User: My target is the cell division protein FtsQ: MKVLQGYREMGQMLAKDRFTLKEAAMTARRSWQLTLNNDIKLNLGRGDTMKRLARFVELYPVLQQQAQTDGKRISYVDLRYDSGAAVGWAPLPPEESTQQQNQAQAEQQ
My starting nanobody is: QVQLVESGGGLVQPGGSLRLSCAASGFPFPPQLMNWYRQVPGQGLEWVTSILLSGLTLYADSVKGRFTVSRDNPKSTVSLQMNSLKPEDTGVYYCMARQDLSSPEKHWGQGTQVTVSS

The two are predicted to dock like this:
Amino acid sequence: MKVLQGYREMGQMLAKDRFTLKEAAMTARRSWQLTLNNDIKLNLGRGDTMKRLARFVELYPVLQQQAQTDGKRISYVDLRYDSGAAVGWAPLPPEESTQQQNQAQAEQQ
Amino acid sequence: QVQLVESGGGLVQPGGSLRLSCAASGFPFPPQLMNWYRQVPGQGLEWVTSILLSGLTLYADSVKGRFTVSRDNPKSTVSLQMNSLKPEDTGVYYCMARQDLSSPEKHWGQGTQVTVSS
Repeated sequence: MKVLQGYREMGQMLAKDRFTLKEAAMTARRSWQLTLNNDIKLNLGRGDTMKRLARFVELYPVLQQQAQTDGKRISYVDLRYDSGAAVGWAPLPPEESTQQQNQAQAEQQ
Repeated sequence: QVQLVESGGGLVQPGGSLRLSCAASGFPFPPQLMNWYRQVPGQGLEWVTSILLSGLTLYADSVKGRFTVSRDNPKSTVSLQMNSLKPEDTGVYYCMARQDLSSPEKHWGQGTQVTVSS
């Protein structure tokens, strides 16, 4: 089944780079949407999803640096382009929310 | 020793186009990251776009589809083609470069004014 195989392949690629899939969905138009464990949403579309996911991994250090510089968090990354991405930003979560997230991850292990 | 010089700003009507350029000098090798920021009156600096040495690009959602960043590594230049300009694009546009992501140094240009008004 291509949906399950796609999910597994994307999860394996992300794990090599220390990301964890929190959720993966295919829209009615067969467009992949992913949510990572840090709540970043990725729009992969219908096209070459593995190449687009690899592009996100390459871009992530730049995105992370920009988020830290601007005091914001990455909300979504739209990878439905041939050679790049568009980025939506969100305000940083309250310090309490960050501490609760870290605590929940520790308790799950 | 590092210098960034922007050019190409001006006054345009809504729907118009401008092409900004940033000439970089003094880097020992092409910077890994080249950026455009803008300062909108009454607000802080807003990131607009980035381009990596590899040619990969990043855009703020507000400019995607309208702006195109490119770089010419042999000429040490980065360009920003701005199409379908809106009044909210008005501001001073700054070029910023980093040699690499591990470097804390940010190198800024002096800025070029873009005004979109009917």
How does it sit?

Model: The structures and binding changes here are all computed, not measured. Numbering runs sequentially along each chain, without an antibody scheme.

The binder's CDR2 residues Leu52, Leu56 and Leu58 cover a helical patch made of target Arg55, Glu58, Leu59, Val62 and Leu63. Binder Leu33 and Leu101 also touch target Val62, while framework Tyr37 and Trp47 meet target Gln66. Alongside, binder Thr57, Tyr59 and Asp61 form backbone hydrogen bonds with a target strand at Ala85 and Val87, and binder Lys64 forms a salt bridge with target Asp78.

User: Is binding lower or higher after L52T with L56V?

Model: Predicted binding is far lower. Both CDR2 leucines rest against target Leu59, and the candidate has no reliable pose. The shorter, beta-branched replacements may cover the helix poorly.

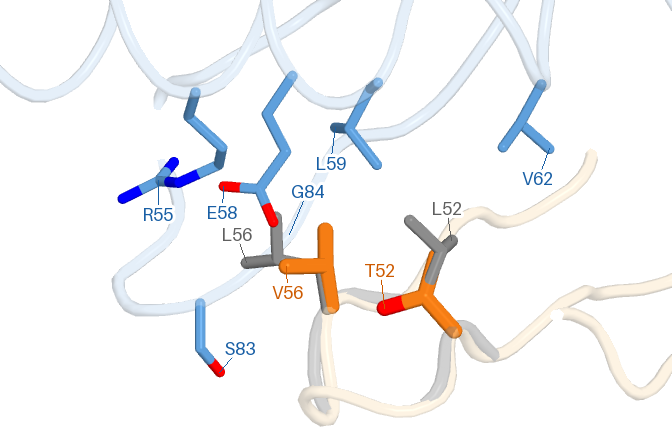
L52T and L56V overlaid on the earlier pose, with old side chains gray, new ones orange and target residues, including Leu59 and Val62, blue. Dashes in these pictures mark polar contacts in a single prediction; a bond that most other predictions lack is treated as absent in the text.

User: I only have budget for improvements. Does L58N qualify?

Model: It doesn't; predicted binding drops sharply. In CDR2, Leu58 lies against target Leu59, Val62 and Leu63, and with asparagine no convincing complex emerges. A polar amide probably pays to shed water in this greasy patch.

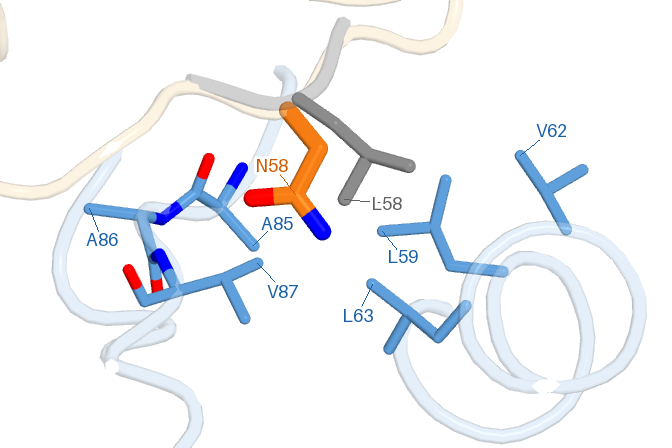
L58N overlaid on the earlier pose, near target Leu59, Val62 and Leu63.

User: Is the candidate with S50Y and T57M going to bind worse?

Model: Yes, far worse in the prediction. In CDR2, Ser50 grazes target Gln66, while Thr57 hydrogen-bonds to the backbone of target Ser83 and Ala85. The candidate cannot be placed confidently, perhaps because the larger side chains crowd the interface.

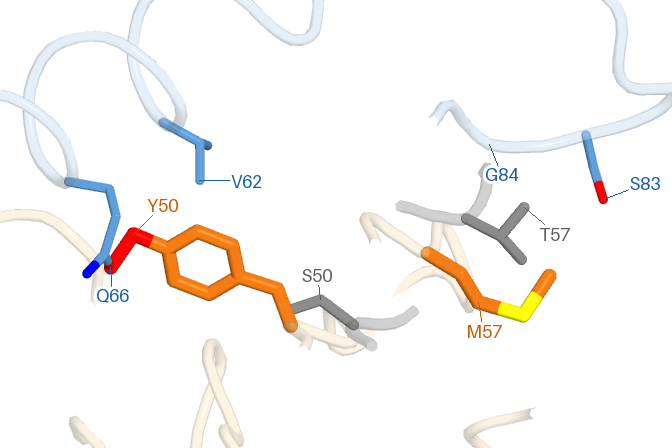
S50Y and T57M near target Val62, Gln66 and Ser83.

User: Relative to the parent sequence, does L52R with S54L bind tighter or looser?

Model: Much looser, as modelled. Binder Leu52 touches target Leu59 and Val62, and binder Ser54 hydrogen-bonds to target Glu58. No dependable pose remains; charge beside nonpolar residues or the missing hydroxyl could be responsible.

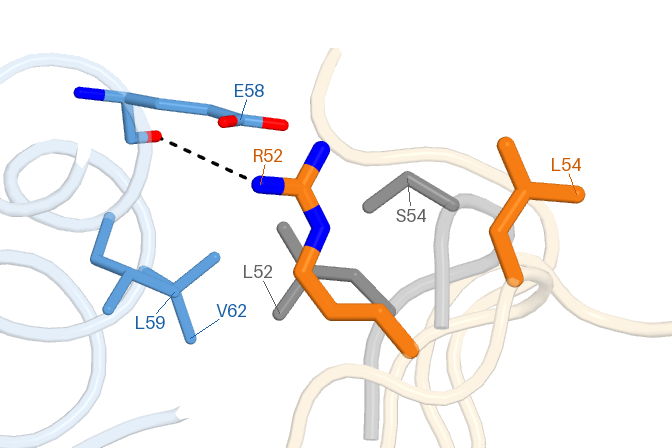
L52R and S54L near target Glu58, Leu59 and Val62.

User: What happens to affinity with R98K and L101I?

Model: Predicted affinity rises, making this the parent sequence. In CDR3, Lys98 hydrogen-bonds to target Gln65, which arginine only brushes. Ile101 keeps the contact with target Val62 and adds a backbone hydrogen bond to Gln65. Elsewhere, binder Tyr37 gains packing against target Gln66, while binder Leu52 leaves Val62. The new bonds plausibly help, though neither substitution can take sole credit.

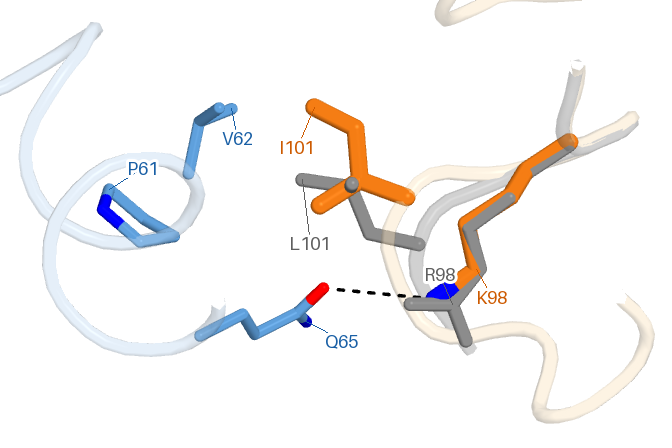
R98K and L101I near target Val62 and Gln65, with the old binder overlaid on the new pose.

User: Would L52F with I101R make the binder better?

Model: Probably not; it is predicted to be far worse. Binder Leu52 and Ile101 rest on target Leu59 and Val62 respectively, and the candidate's placement is uncertain. A bulky ring or a charge may fit those nonpolar contacts badly.

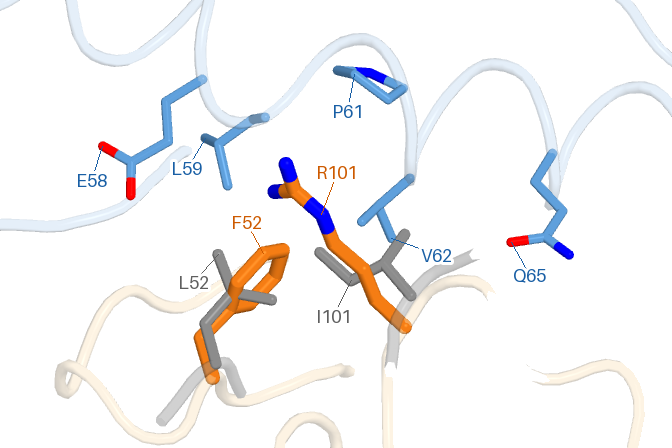
L52F and I101R near target Leu59, Val62 and Gln65.

User: Is binding lower or higher after S54T?

Model: Neither; predicted binding is essentially the same, so the parent sequence stays. Its CDR2 Ser54 only skims target Glu58, as does threonine, which preserves the hydroxyl.

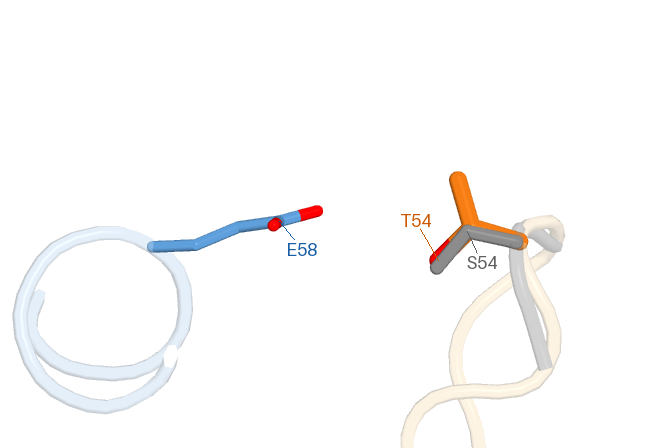
S54T beside target Glu58.

User: Does G55Y with L56F earn a place in my budget?

Model: No; expected binding falls steeply. In CDR2, Gly55 grazes target Ser83, and Leu56 nestles against target Arg55, Glu58 and Leu59. Two added rings may be hard to accommodate, but there is no trustworthy pose to inspect.

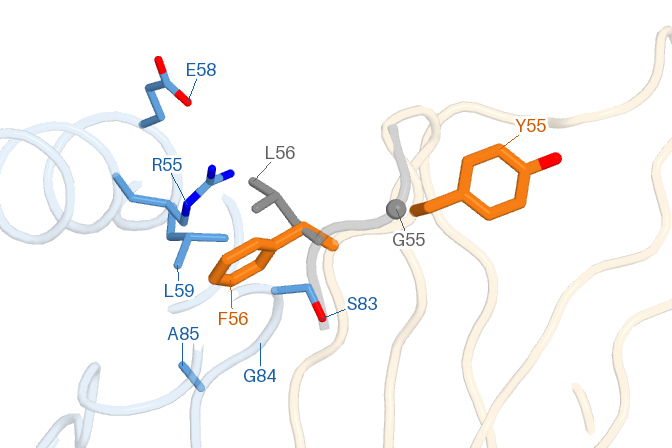
G55Y and L56F near target Arg55, Leu59 and Ser83.

User: Will L56F alone bind worse?

Model: Yes, far worse by prediction. Even with binder Gly55 intact, phenylalanine leaves no reliable pose. That suggests leucine's site against the target helix needs a particular shape as well as hydrophobicity.

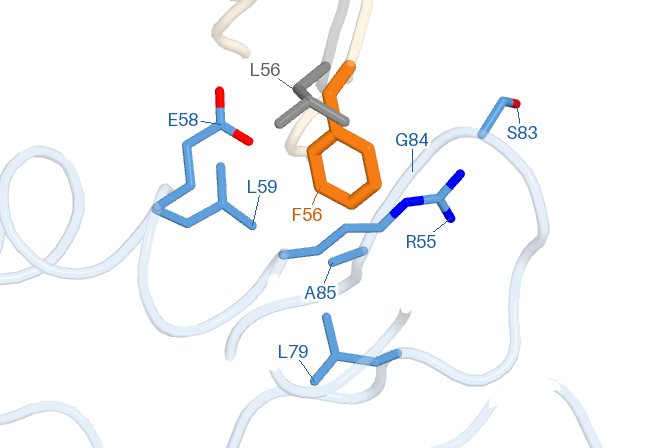
L56F near target Arg55, Glu58 and Leu59.

User: Is Y59M with K98G tighter or looser than the parent sequence?

Model: Neither; computed affinity roughly matches, and the pair is not kept. Binder position 59 bonds to target Ala85 and Val87 through its backbone, which methionine preserves. Binder Gly98 loses the bond to target Gln65, so that bond may be dispensable, or methionine may compensate.

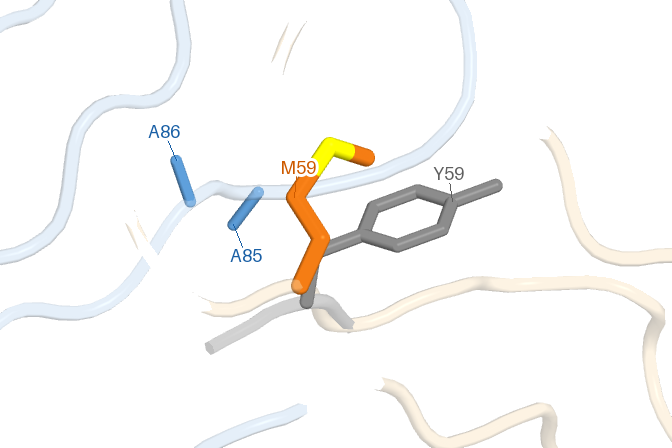
Y59M beside target Ala85 and Ala86.

User: What does Y59D do to affinity?

Model: Predicted affinity falls. The backbone bonds to target Ala85 and Val87 survive. Binder Tyr37 loses its packing against target Gln66, but it does so in the previous candidate too, so the contacts don't explain the decline.

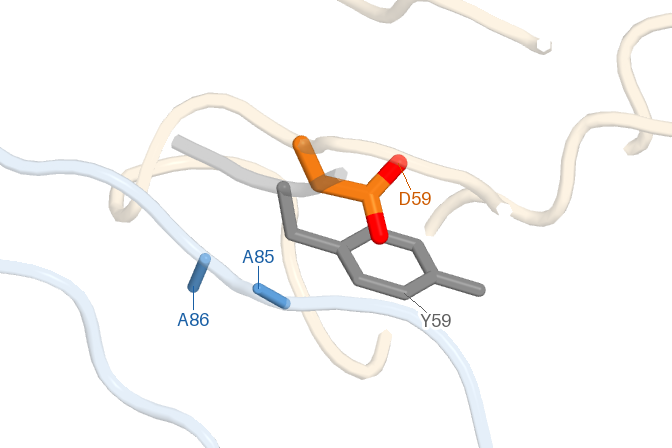
Y59D beside target Ala85 and Ala86.

User: Would L56E with I101V improve the binder?

Model: Probably not; the prediction is much worse. Binder Glu56 retains leucine's neighbours and forms a salt bridge with target Arg55, but sits near negatively charged target Glu58. Binder Val101 keeps its backbone bond and adds packing on target Pro61 and Gln65. Repulsion and charge burial may outweigh those gains.

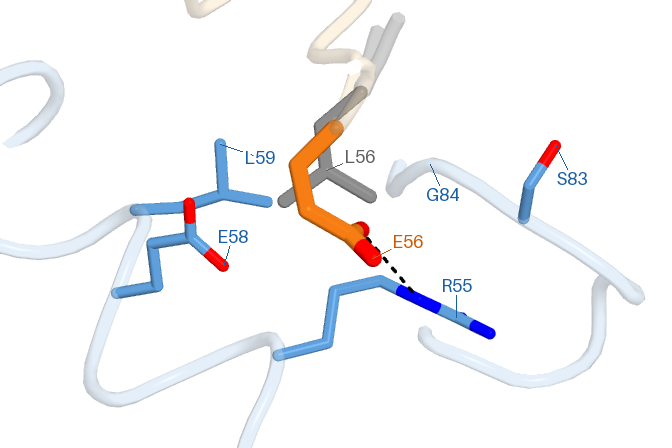
L56E near target Arg55, Glu58 and Leu59.

User: Is binding lower or higher with L58M and I101Q?

Model: Lower, as computed. Binder Met58 still meets the helix but loses target Ala85, and binder Gln101 keeps target Val62 but loses the backbone bond to Gln65. Framework Tyr37 also lets go of target Gln66. Any of these losses could contribute.

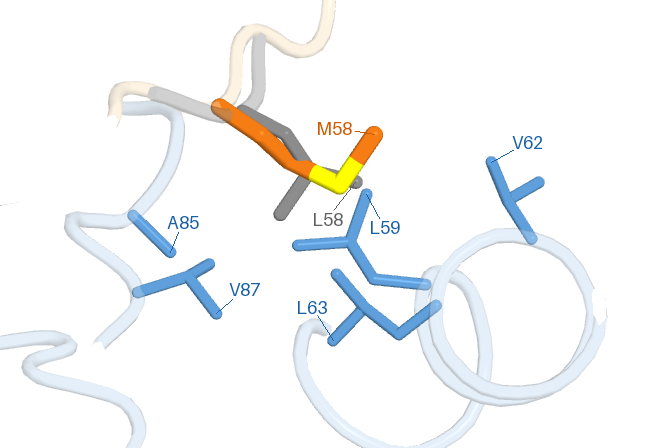
L58M near target Leu59, Val62, Leu63 and Ala85.

User: Does M34V with T57A qualify for my budget?

Model: It qualifies; predicted binding goes up, and this becomes the parent sequence. Binder Ala57 keeps the backbone bond to target Ala85 and adds one to Ser83, while binder Leu52 gains contact with target Glu58. A smaller side chain may let the backbones settle together. In CDR1, neither Met34 nor Val34 steadily touches the target, though an indirect effect is possible.

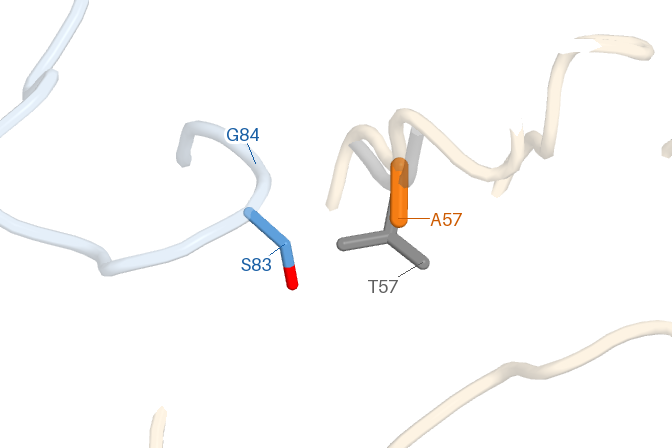
T57A beside target Ser83 and Gly84.

User: Is L33I with L56R going to bind worse?

Model: Yes, it is expected to bind far worse. In CDR1, Ile33 only brushes target Val62, where leucine packs. Binder Arg56 forms a salt bridge with target Glu58 but approaches positively charged target Arg55, and binder Leu52 and Ser54 lose their Glu58 contacts. Framework contacts gained elsewhere apparently cannot compensate. Either charge at position 56 meets a like-charged neighbour.

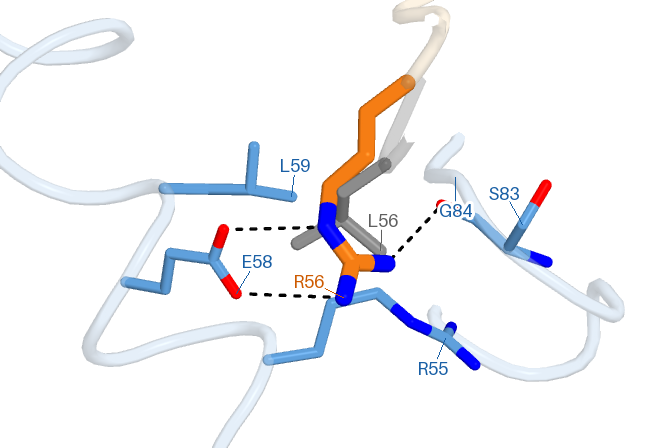
L56R near target Arg55, Glu58 and Leu59.

User: Is L56T with A57T tighter or looser than the parent sequence?

Model: Far looser in the prediction. Binder Leu56 reaches target Arg55, Glu58, Leu59 and Ser83, whereas threonine keeps only Leu59. Restored binder Thr57 lacks the backbone bond to Ser83, and binder Ile101 slips off target Val62. Thinner coverage of the helix probably contributes.

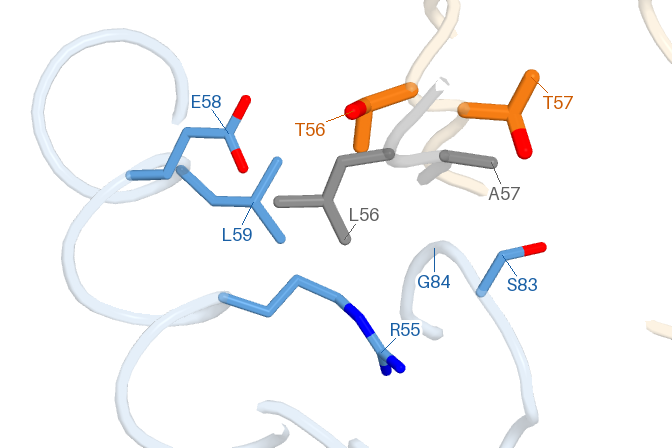
L56T and A57T near target Arg55, Leu59 and Ser83.

User: What happens to affinity with A57D and I101V?

Model: Modelled affinity falls sharply. Binder Asp57 loses the backbone bond to target Ser83. Binder Val101 merely grazes target Gln65, giving up isoleucine's packing and hydrogen bond, and binder Lys98 loses Gln65 too. Valine holds its contacts in an earlier candidate, so aspartate may be shifting the fit, although its effect is not isolated.

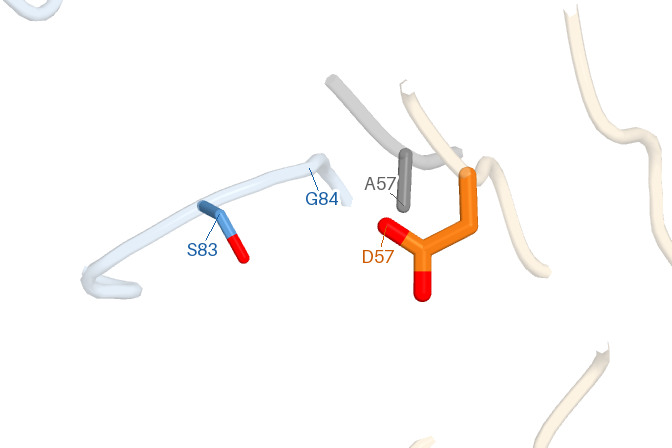
A57D beside target Ser83 and Gly84.

User: Would L58A make the binder better?

Model: Probably, yes; predicted binding improves, and the substitution is kept. Binder Ala58 retains only target Leu59, giving up Val62, Leu63 and Ala85, and binder Leu56 and Ala57 lose target Ser83. However, framework Trp47 now reaches target Leu63, and framework Lys64 packs against target Tyr81. A small nonpolar residue may let the framework settle closer without burying a polar group like asparagine's.

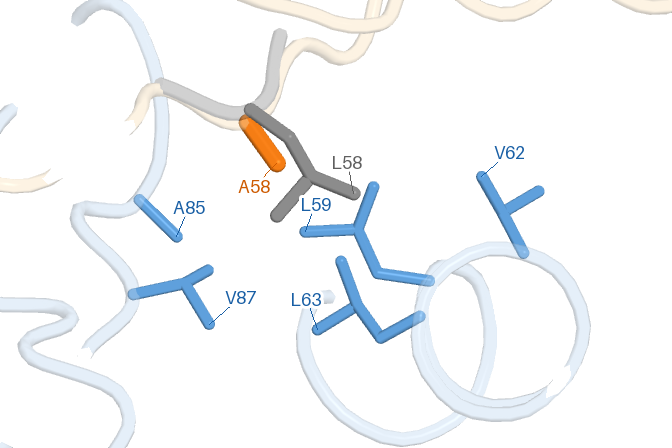
L58A near target Leu59, Val62 and Leu63.

User: Which design comes out best overall?

Model: The one carrying M34V, T57A, L58A, R98K and L101I, predicted to bind far better than the start: QVQLVESGGGLVQPGGSLRLSCAASGFPFPPQLVNWYRQVPGQGLEWVTSILLSGLAAYADSVKGRFTVSRDNPKSTVSLQMNSLKPEDTGVYYCMAKQDISSPEKHWGQGTQVTVSS

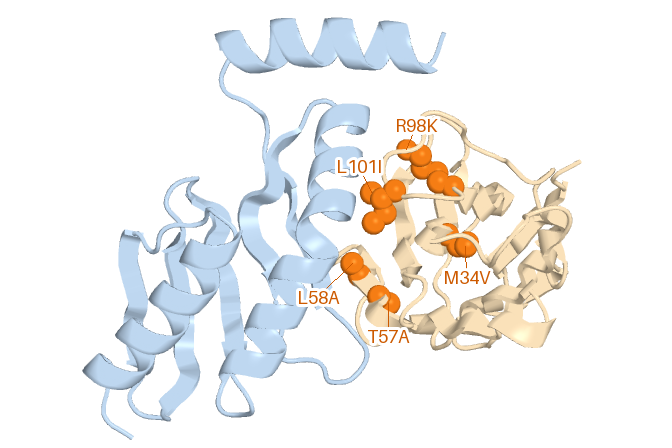
The final complex, with the target pale blue, the binder pale orange and side chains that differ from the start as orange spheres.

User: What does this target want from a binder?

Model: The predictions favor closely fitted nonpolar side chains on its helix and backbone pairing along its strand. In the binder's CDR2, that means leucine at 56 and alanine at 58. Leu52 and Ala57 also look suitable, though their evidence comes from paired substitutions. Position 54 accepts serine or threonine, and position 59 bonds through its backbone yet disfavors aspartate.

In CDR3, the predictions favor Lys98 with Ile101, facing target Gln65 and Val62. Binder Leu33, Tyr37 and Trp47 complete the helix contacts, while binder Asp61 and Lys64 hold target Tyr76 and Asp78; those framework positions are never varied here.

The predictions argue most directly against phenylalanine at binder position 56 and asparagine at 58. Paired substitutions also warn against charged or shorter residues at 52 and 56, and bulky or acidic ones at 57.